A binder at this site has to cover exposed hydrophobic side chains on a set of β-strands while accommodating the polar and acidic groups in and around them. The target was the FAD-binding domain of spinach chloroplast ferredoxin–NADP reductase, and the binders were a ranked series of nanobody variants.

Target sequence: KTPYVGRCLLNTKITGDDAPGETWHMVFSHEGEIPYREGQSVGVIPDGEDKNGKPHKLRLYSIASSALGDFGDAKSVSLCVKRLIYTNDAGETIKGVCSNFLCDLKPGAEVKLTGPVGKEMLM

Starting nanobody: EVQLVESGGGLVQPGGSLRLSCAASGFTDNINIDSWVRQAPGKGLEWVATIVNNNGNIDYVDSVKGRFTISRDNAKKSLYLQMNSLRAEDTAVYYCAKIIIYSPTYSRGYRGQGTLVTVSS

Predicted structure:
């Protein structure tokens, strides 16, 4: 219901320097407050406000790690996130707010997380 | 098959030094251990330092900058953490770690059993 404030434990670019885009793998602590299963998603609320002074909207990301997390203690959750940058029909470069927030995170930074969601895919 | 073994922890007074070692086995030749994390009593895991292979970038959590130095010997499959000017808040179990990403929805993290560092007068 209320977002959990987790911390970035690791954030690693996994695409090579020659790749046409960037994909990052990141690990966030949740300390048991987001008990997910494989196949679910978490929501992320980027820091800051939109152009109207309102909190950014939540975005959902598929979970990369097993239910025990990458450290095996059921206290972290990992995501793989592609940095979204594209050119719209007007020729403007658009950067996805949440994906760029996530890919720019440094270890130690806070992150607002919600979920898990996606119960029908878990069986 | 993958094993990580941390060593070098112990009891030390504030201001003291310790050198942690991590011996890795069971990884393929192109995979190198790159990170230290720690867990203080009663707290969750905290990232400490990472050494990036391709660009030589080394990053530390702000609280240890200037005091800790991460290094690696790829031939020995070993990762090190030199800890100087230790403070009570550095007390924790220290783990070396590597995360292998198989797909966008499947990753596996590896860490050892950890080595305890206690900084106390």
């Amino acid at each position: 219901k209320t977002p959990y404030v987790g911390r970035c434990l690791l954030n690693t670019k996994i695409t090579g320097d020659d790749a046409p885009g960037e994909t990052w793998h990141m690990v966030f602590s949740h300390e048991g407050e987001i008990p997910y299963r494989e196949g679910q998603s978490v929501g992320v609320i980027p820091d800051g406000e939109d152009k109207n002074g309102k909190p950014h909207k939540l975005r959902l990301y598929s979970i990369a790690s097993s239910a025990l997390g990458d450290f095996g203690d059921a206290k972290s959750v990992s995501l793989c996130v592609k940095r979204l940058i594209y050119t719209n029909d007007a020729g403007e470069t658009i950067k996805g707010v949440c994906s760029n927030f996530l890919c720019d995170l440094k270890p130690g930074a806070e992150v607002k997380l919600t979920g898990p969601v996606g119960k029908e895919m878990l069986m | 098959e993958v094993q990580l073994v941390e060593s070098g922890g112990g009891l030390v007074q504030p201001g003291g030094s310790l050198r942690l070692s991590c011996a890795a086995s069971g990884f393929t030749d192109n995979i190198n251990i790159d990170s230290w994390v720690r867990q203080a009593p009663g707290k969750g895991l905290e990232w400490v330092a990472t050494i990036v292979n391709n660009n030589g970038n080394i990053d530390y959590v702000d609280s240890v900058k200037g005091r800790f130095t991460i290094s690696r010997d790829n031939a020995k499959k070993s990762l090190y953490l030199q800890m100087n000017s230790l403070r009570a808040e550095d007390t924790a179990v220290y783990y070396c770690a590597k995360i292998i990403i198989y797909s966008p929805t499947y990753s596996r993290g590896y860490r050892g059993q950890g080595t305890l560092v206690t900084v106390s007068s």

All structures, gains, losses and neutral results here were computed, not measured. Numbering runs sequentially along each chain and follows no antibody scheme.

Initially, the binder's framework residue L45 lay against target F71, and W47 against target L9, L10 and P107. In CDR3, I99 and I101 covered a patch including target L10, I14 and H25, while residues 106, 107 and 109 supplied hydrogen bonds. Each step modified the best design so far, called the parent sequence.

Step 1 altered the binder by Y106V, and its predicted grip stayed about the same. This CDR3 position lost its backbone hydrogen bond with target A64, while binder R108 gained a salt bridge to target E38, possibly in compensation. The mutation was not kept.

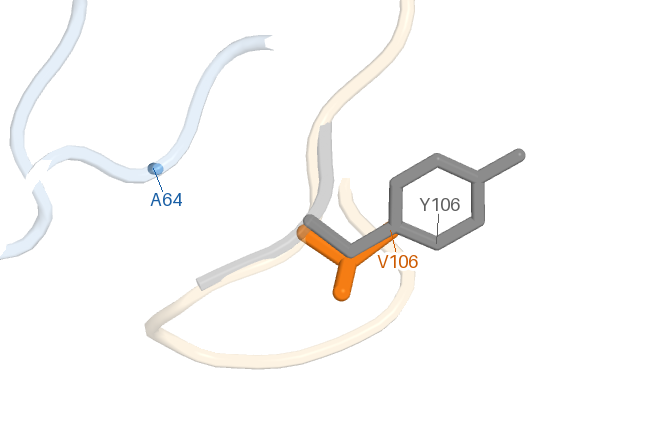
Y106V near target A64, with the old side chain gray, the new one orange and target residues blue. In every panel, a dashed line is a polar contact in that particular model; the description keeps to bonds found in a majority of the models.

Step 2 modeled Y106R + S107R, which appeared to impair binding severely. Binder S107 had hydrogen-bonded to target H25 and D70, and both replaced residues had bonded to the backbone of target A64. The variant could not be placed reliably, perhaps because this loop arrangement left little room for arginine at 107.

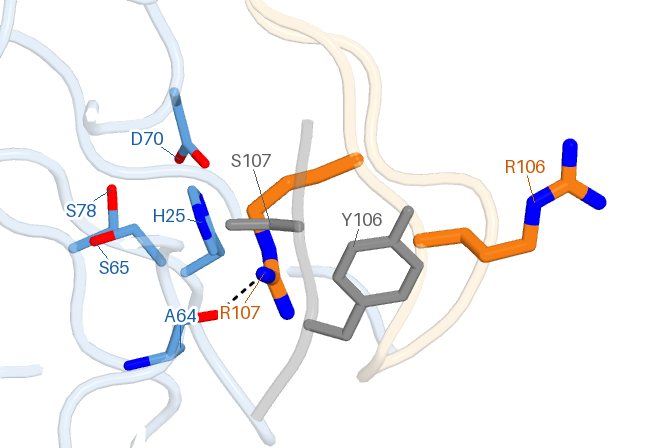
Y106R + S107R near target H25, A64 and D70.

In step 3, S107N + G109R moved predicted binding sharply downward. Binder G109 had bonded to target D70 through its backbone, so both mutations enlarged small residues that engaged the same aspartate. Crowding was plausible, but no dependable structure emerged to show it.

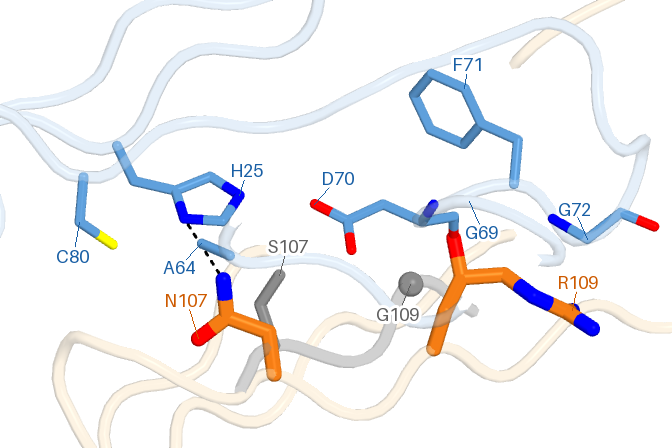
S107N + G109R near target H25, D70 and F71.

For T105N + S107R, step 4, computed binding was far lower. CDR3 residue T105 had only grazed target S62, I63 and A64. Losing the serine's hydrogen bonds seemed the likelier cause, although the pose was uncertain and the mutations were not separated.

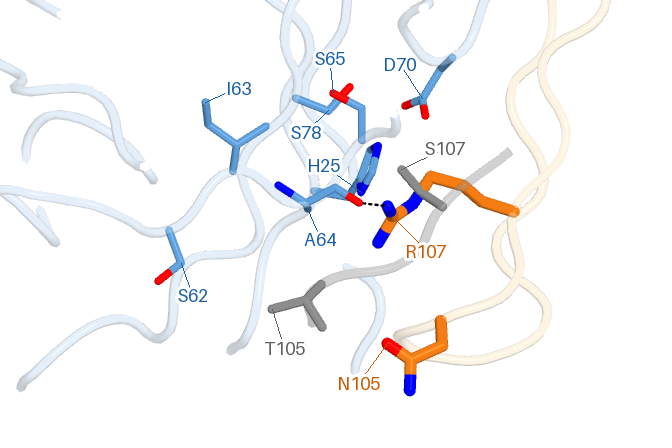
T105N + S107R near target H25, I63, A64 and D70.

In step 5, P104L left the binder much worse at binding in the model. The proline had made only glancing contact with target A64 and C80, and the variant had no reliable pose. Proline restricts its backbone, so it may have served to shape CDR3.

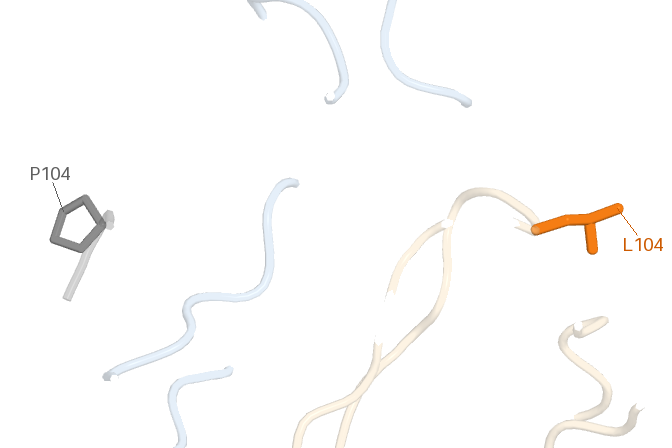
P104L, with the previous binder superposed on the new pose.

Step 6 introduced I101V, which slightly tightened the predicted grip. Valine lay against target I14 and H25 just as isoleucine had. Being one carbon smaller may have eased the fit, though the contacts showed no difference. V101 entered the parent sequence.

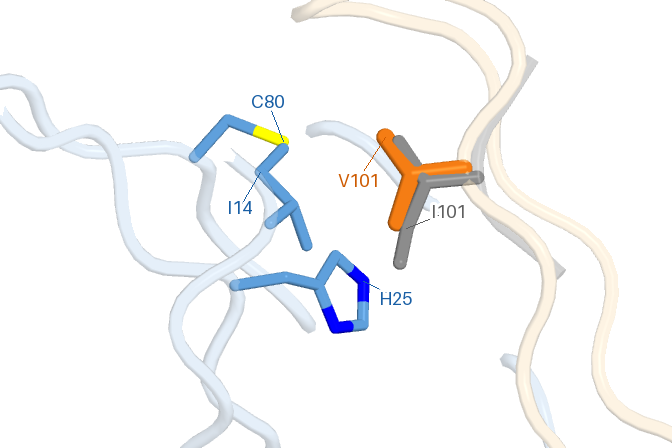
I101V near target I14, H25 and C80.

Step 7 modeled S107Y + R108Y, which appeared to weaken binding greatly. Aromatic rings replaced the hydrogen-bonding serine and an arginine that had only brushed target D70. They may have been too bulky for this stretch of CDR3, but the complex was too uncertain to tell.

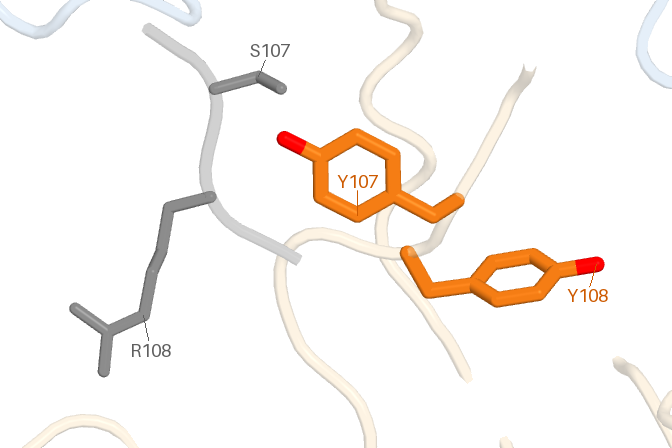
S107Y + R108Y, with the previous binder superposed on the new pose.

After T50L + T105M in step 8, predicted binding fell steeply. T50 in CDR2 had lightly touched target L10, and binder T105 had skimmed target S62 through A64. Both threonines became larger, nonpolar residues, but without a trustworthy pose neither could be singled out.

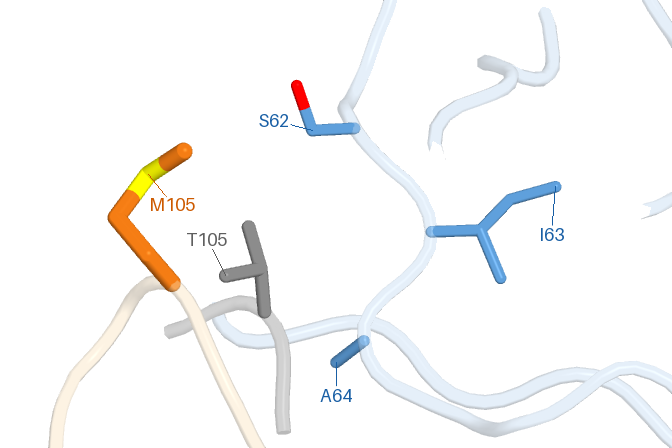
T105M near target S62, I63 and A64.

For V101L + P104V, step 9, computed binding was much lower. Leucine changed the size and branching of the side chain facing target I14 and H25, and no convincing pose resulted. Given step 5, removing the proline might have been enough to account for this.

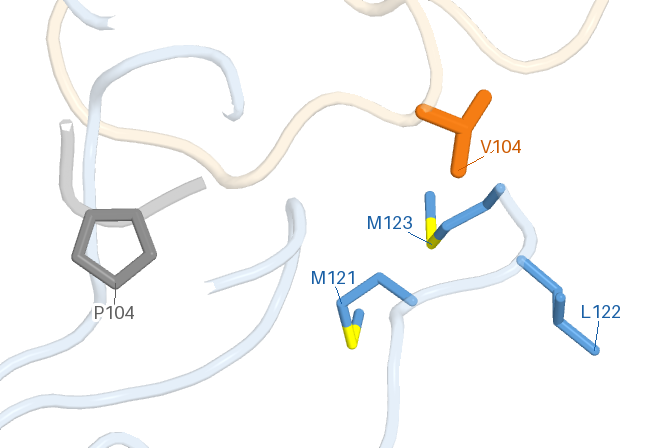
P104V near target M121, L122 and M123, with the previous binder superposed on the new pose.

In step 10, V101W + S103L left a far poorer binder in the model. Tryptophan put a large ring where valine had met target I14 and H25, while leucine replaced a serine at the edge of target C80. Excess bulk was a reasonable guess, but the placement remained unresolved.

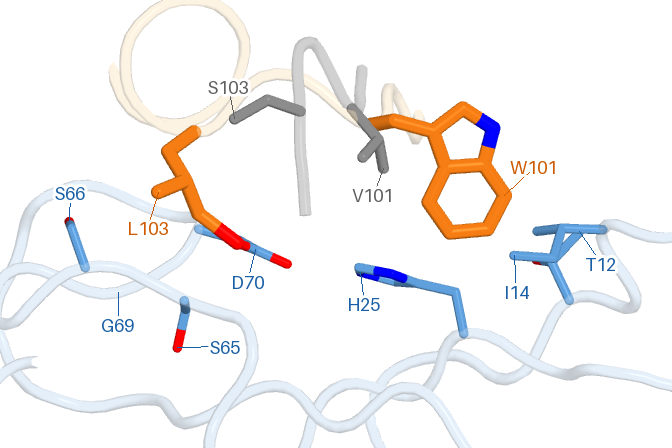
V101W + S103L near target T12, I14 and H25, with the previous binder superposed on the new pose.

Step 11 altered the binder by V101Q, loosening its predicted grip. Glutamine still met target I14 and H25, reached C80 and hydrogen-bonded to H25. However, binder S107 lost its own bond to that histidine, and binder G109 lost its backbone pairing with target D70. The new polar contact seemed to come at the expense of existing ones.

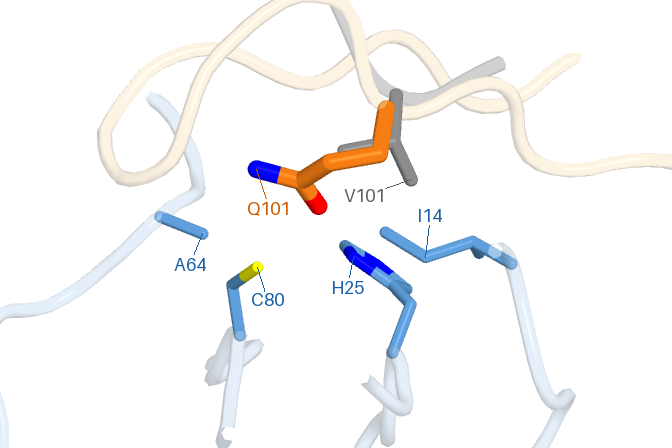
V101Q near target I14, H25 and C80.

Step 12 modeled V101I + T105N, which appeared to impair binding. Isoleucine kept the contacts with target I14 and H25, and asparagine remained peripheral, but binder Y106 and S107 lost their backbone bonds to target A64. Since isoleucine alone had been only slightly inferior to valine, N105 may have added to the cost.

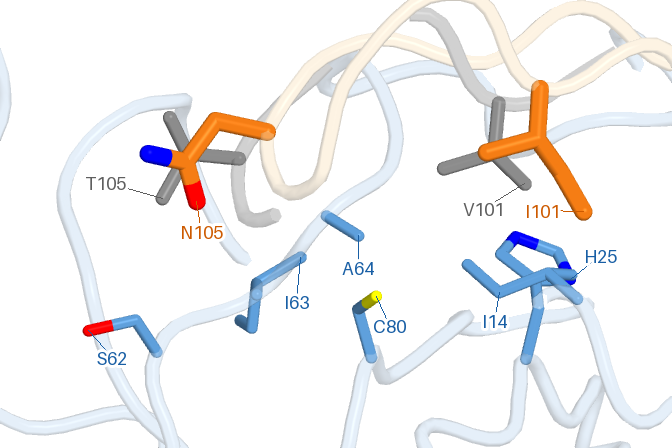
V101I + T105N near target I14, H25, I63 and A64.

With I33T in step 13, predicted binding moved upward. This CDR1 position had lacked a steady contact, whereas threonine rested on target T12. Binder V52 also reached that residue, while binder N32 packed against target I14 and binder N54 bonded to its backbone. Some CDR3 hydrogen bonds were lost, but the smaller side chain may have let CDR1 and CDR2 settle closer. T33 was carried forward.

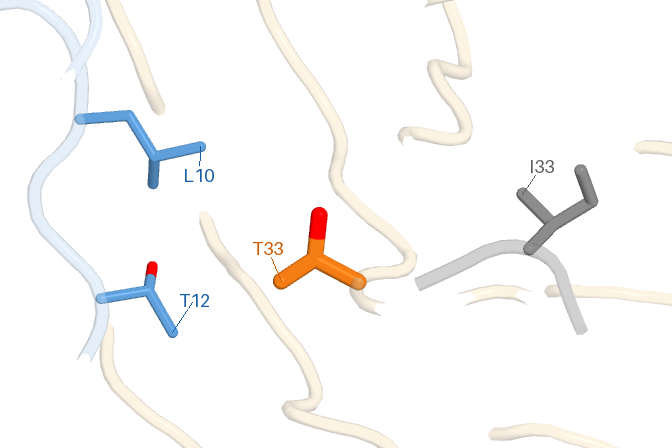
I33T near target L10 and T12, with the previous binder superposed on the new pose.

For V52W + N54T, step 14, computed binding was higher. In CDR2, valine had touched target T12, whereas tryptophan lay against target N11 and P107, and position 54 gave up its bond to target I14. The pose shifted, with binder T33 now hydrogen-bonding to target T12 and binder L45 reaching target L9 and E31. An indole against proline is often favorable, though neither mutation was tested alone. Both joined the parent sequence.

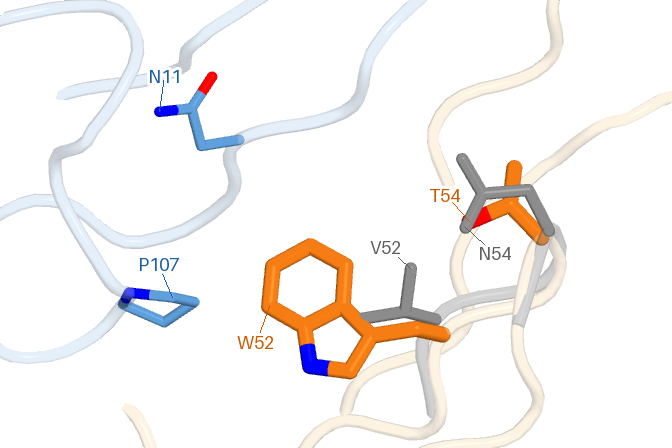
V52W + N54T near target N11 and P107, with the previous binder superposed on the new pose.

In step 15, S107R left the binder worse at binding in the model. Serine now lay against target I14 and H25 and again hydrogen-bonded to the histidine. Arginine kept the packing and extended to target C80, but lost that bond, and binder A97 left target F71. The added reach apparently did not repay these losses.

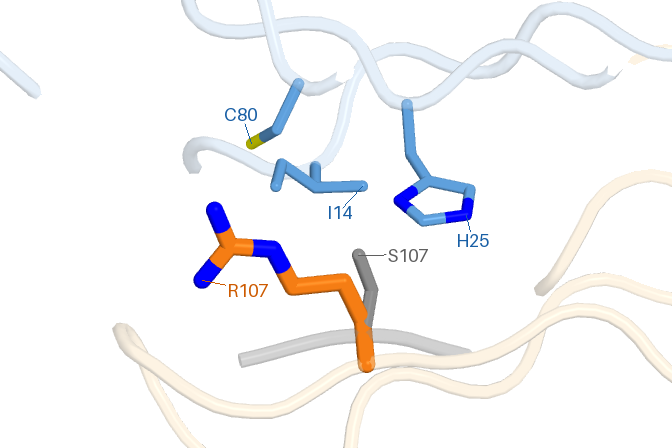
S107R near target I14, H25 and C80.

Step 16 applied Y106R + S107R, and the predicted grip tightened. R107 again traded serine's hydrogen bond for contact with target C80, binder R108 engaged target D70, and binder I31 met target I14. Comparison with step 15 pointed to Y106R as the difference, yet neither residue at 106 steadily touched the target, so direct contacts did not explain it. The same pair had fared very poorly in step 2, suggesting that the intervening mutations and shifted pose changed what CDR3 could accommodate. Both were kept.

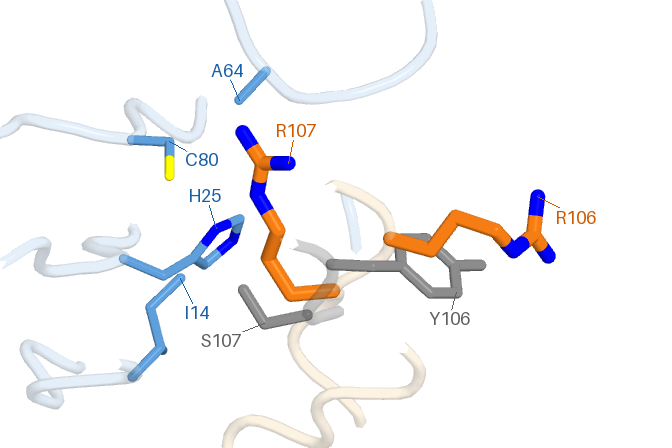
Y106R + S107R near target I14, H25, A64 and C80.

Step 17 modeled R108Q, which probably weakened predicted binding. Like arginine, glutamine lay against target D70 and bonded to its backbone. The contacts offered no explanation, although losing a positive charge beside an aspartate could have mattered. The parent sequence stood.

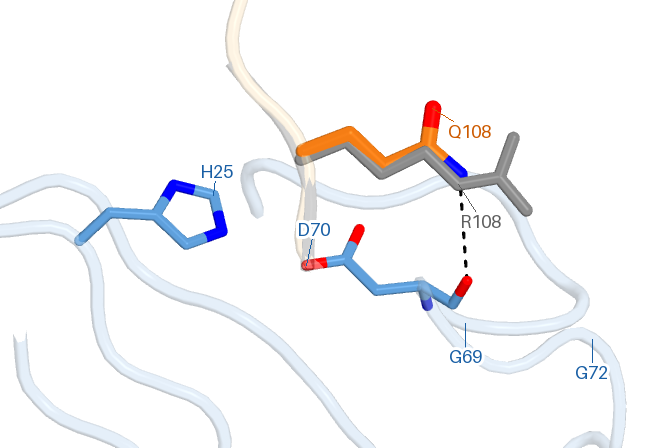
R108Q near target H25, G69 and D70.

After R108Y in step 18, computed binding dropped far below that of the parent sequence. Tyrosine only skimmed target H25 and D70 and lost the backbone hydrogen bond. Despite some new contacts elsewhere, binder I31 left target I14 and binder L45 left target F71. A rigid, neutral ring seemed to suit this acidic loop less than a flexible hydrogen-bond donor.

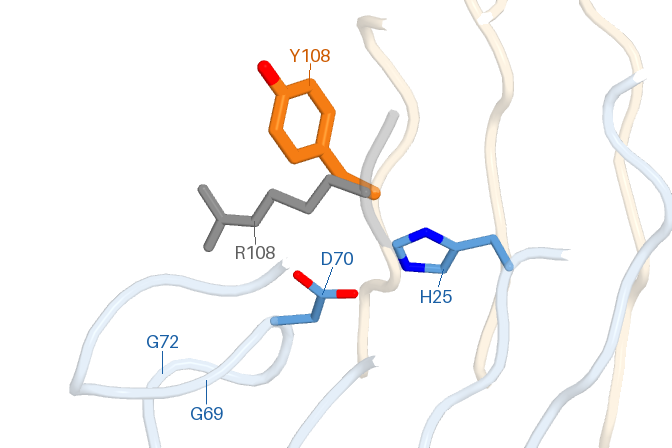
R108Y near target H25, G69 and D70.

The best design overall came from step 16 and carried I33T + V52W + N54T + I101V + Y106R + S107R. It was predicted to bind far better than the start, with a confidently modeled interface.

Final nanobody: EVQLVESGGGLVQPGGSLRLSCAASGFTDNINTDSWVRQAPGKGLEWVATIWNTNGNIDYVDSVKGRFTISRDNAKKSLYLQMNSLRAEDTAVYYCAKIIVYSPTRRRGYRGQGTLVTVSS

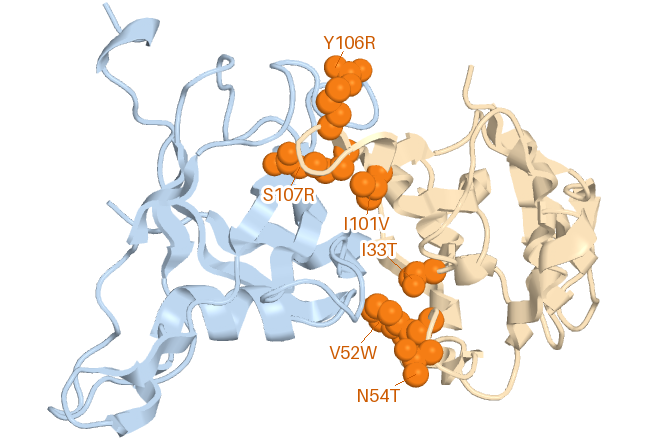
The final complex, with the target pale blue, the binder pale orange and side chains that differ from the start as orange spheres.

Against this target, the predictions favored broad nonpolar coverage of the strands and adjoining loops. Binder L45 covered target L9 and F71, binder W47 and W52 met target P107, binder A97 and I99 shared target L10, and binder I31 and V101 shared target I14. The acidic loop was matched by donors and positive charge, with binder R108 and the G109 backbone bonding to target D70 and binder R111 pairing with target D73.

On the binder, the predictions preferred compact residues at 33 and 101, proline at 104 and probably arginine over glutamine at 108. Arginine at 107, spanning target I14, H25 and C80, was favored only alongside R106 in the later pose. They argued against glutamine at 101, leucine at 104, tyrosine at 108 and, less directly because the mutations came in pairs, added bulk at 101, 103, 105 or 109.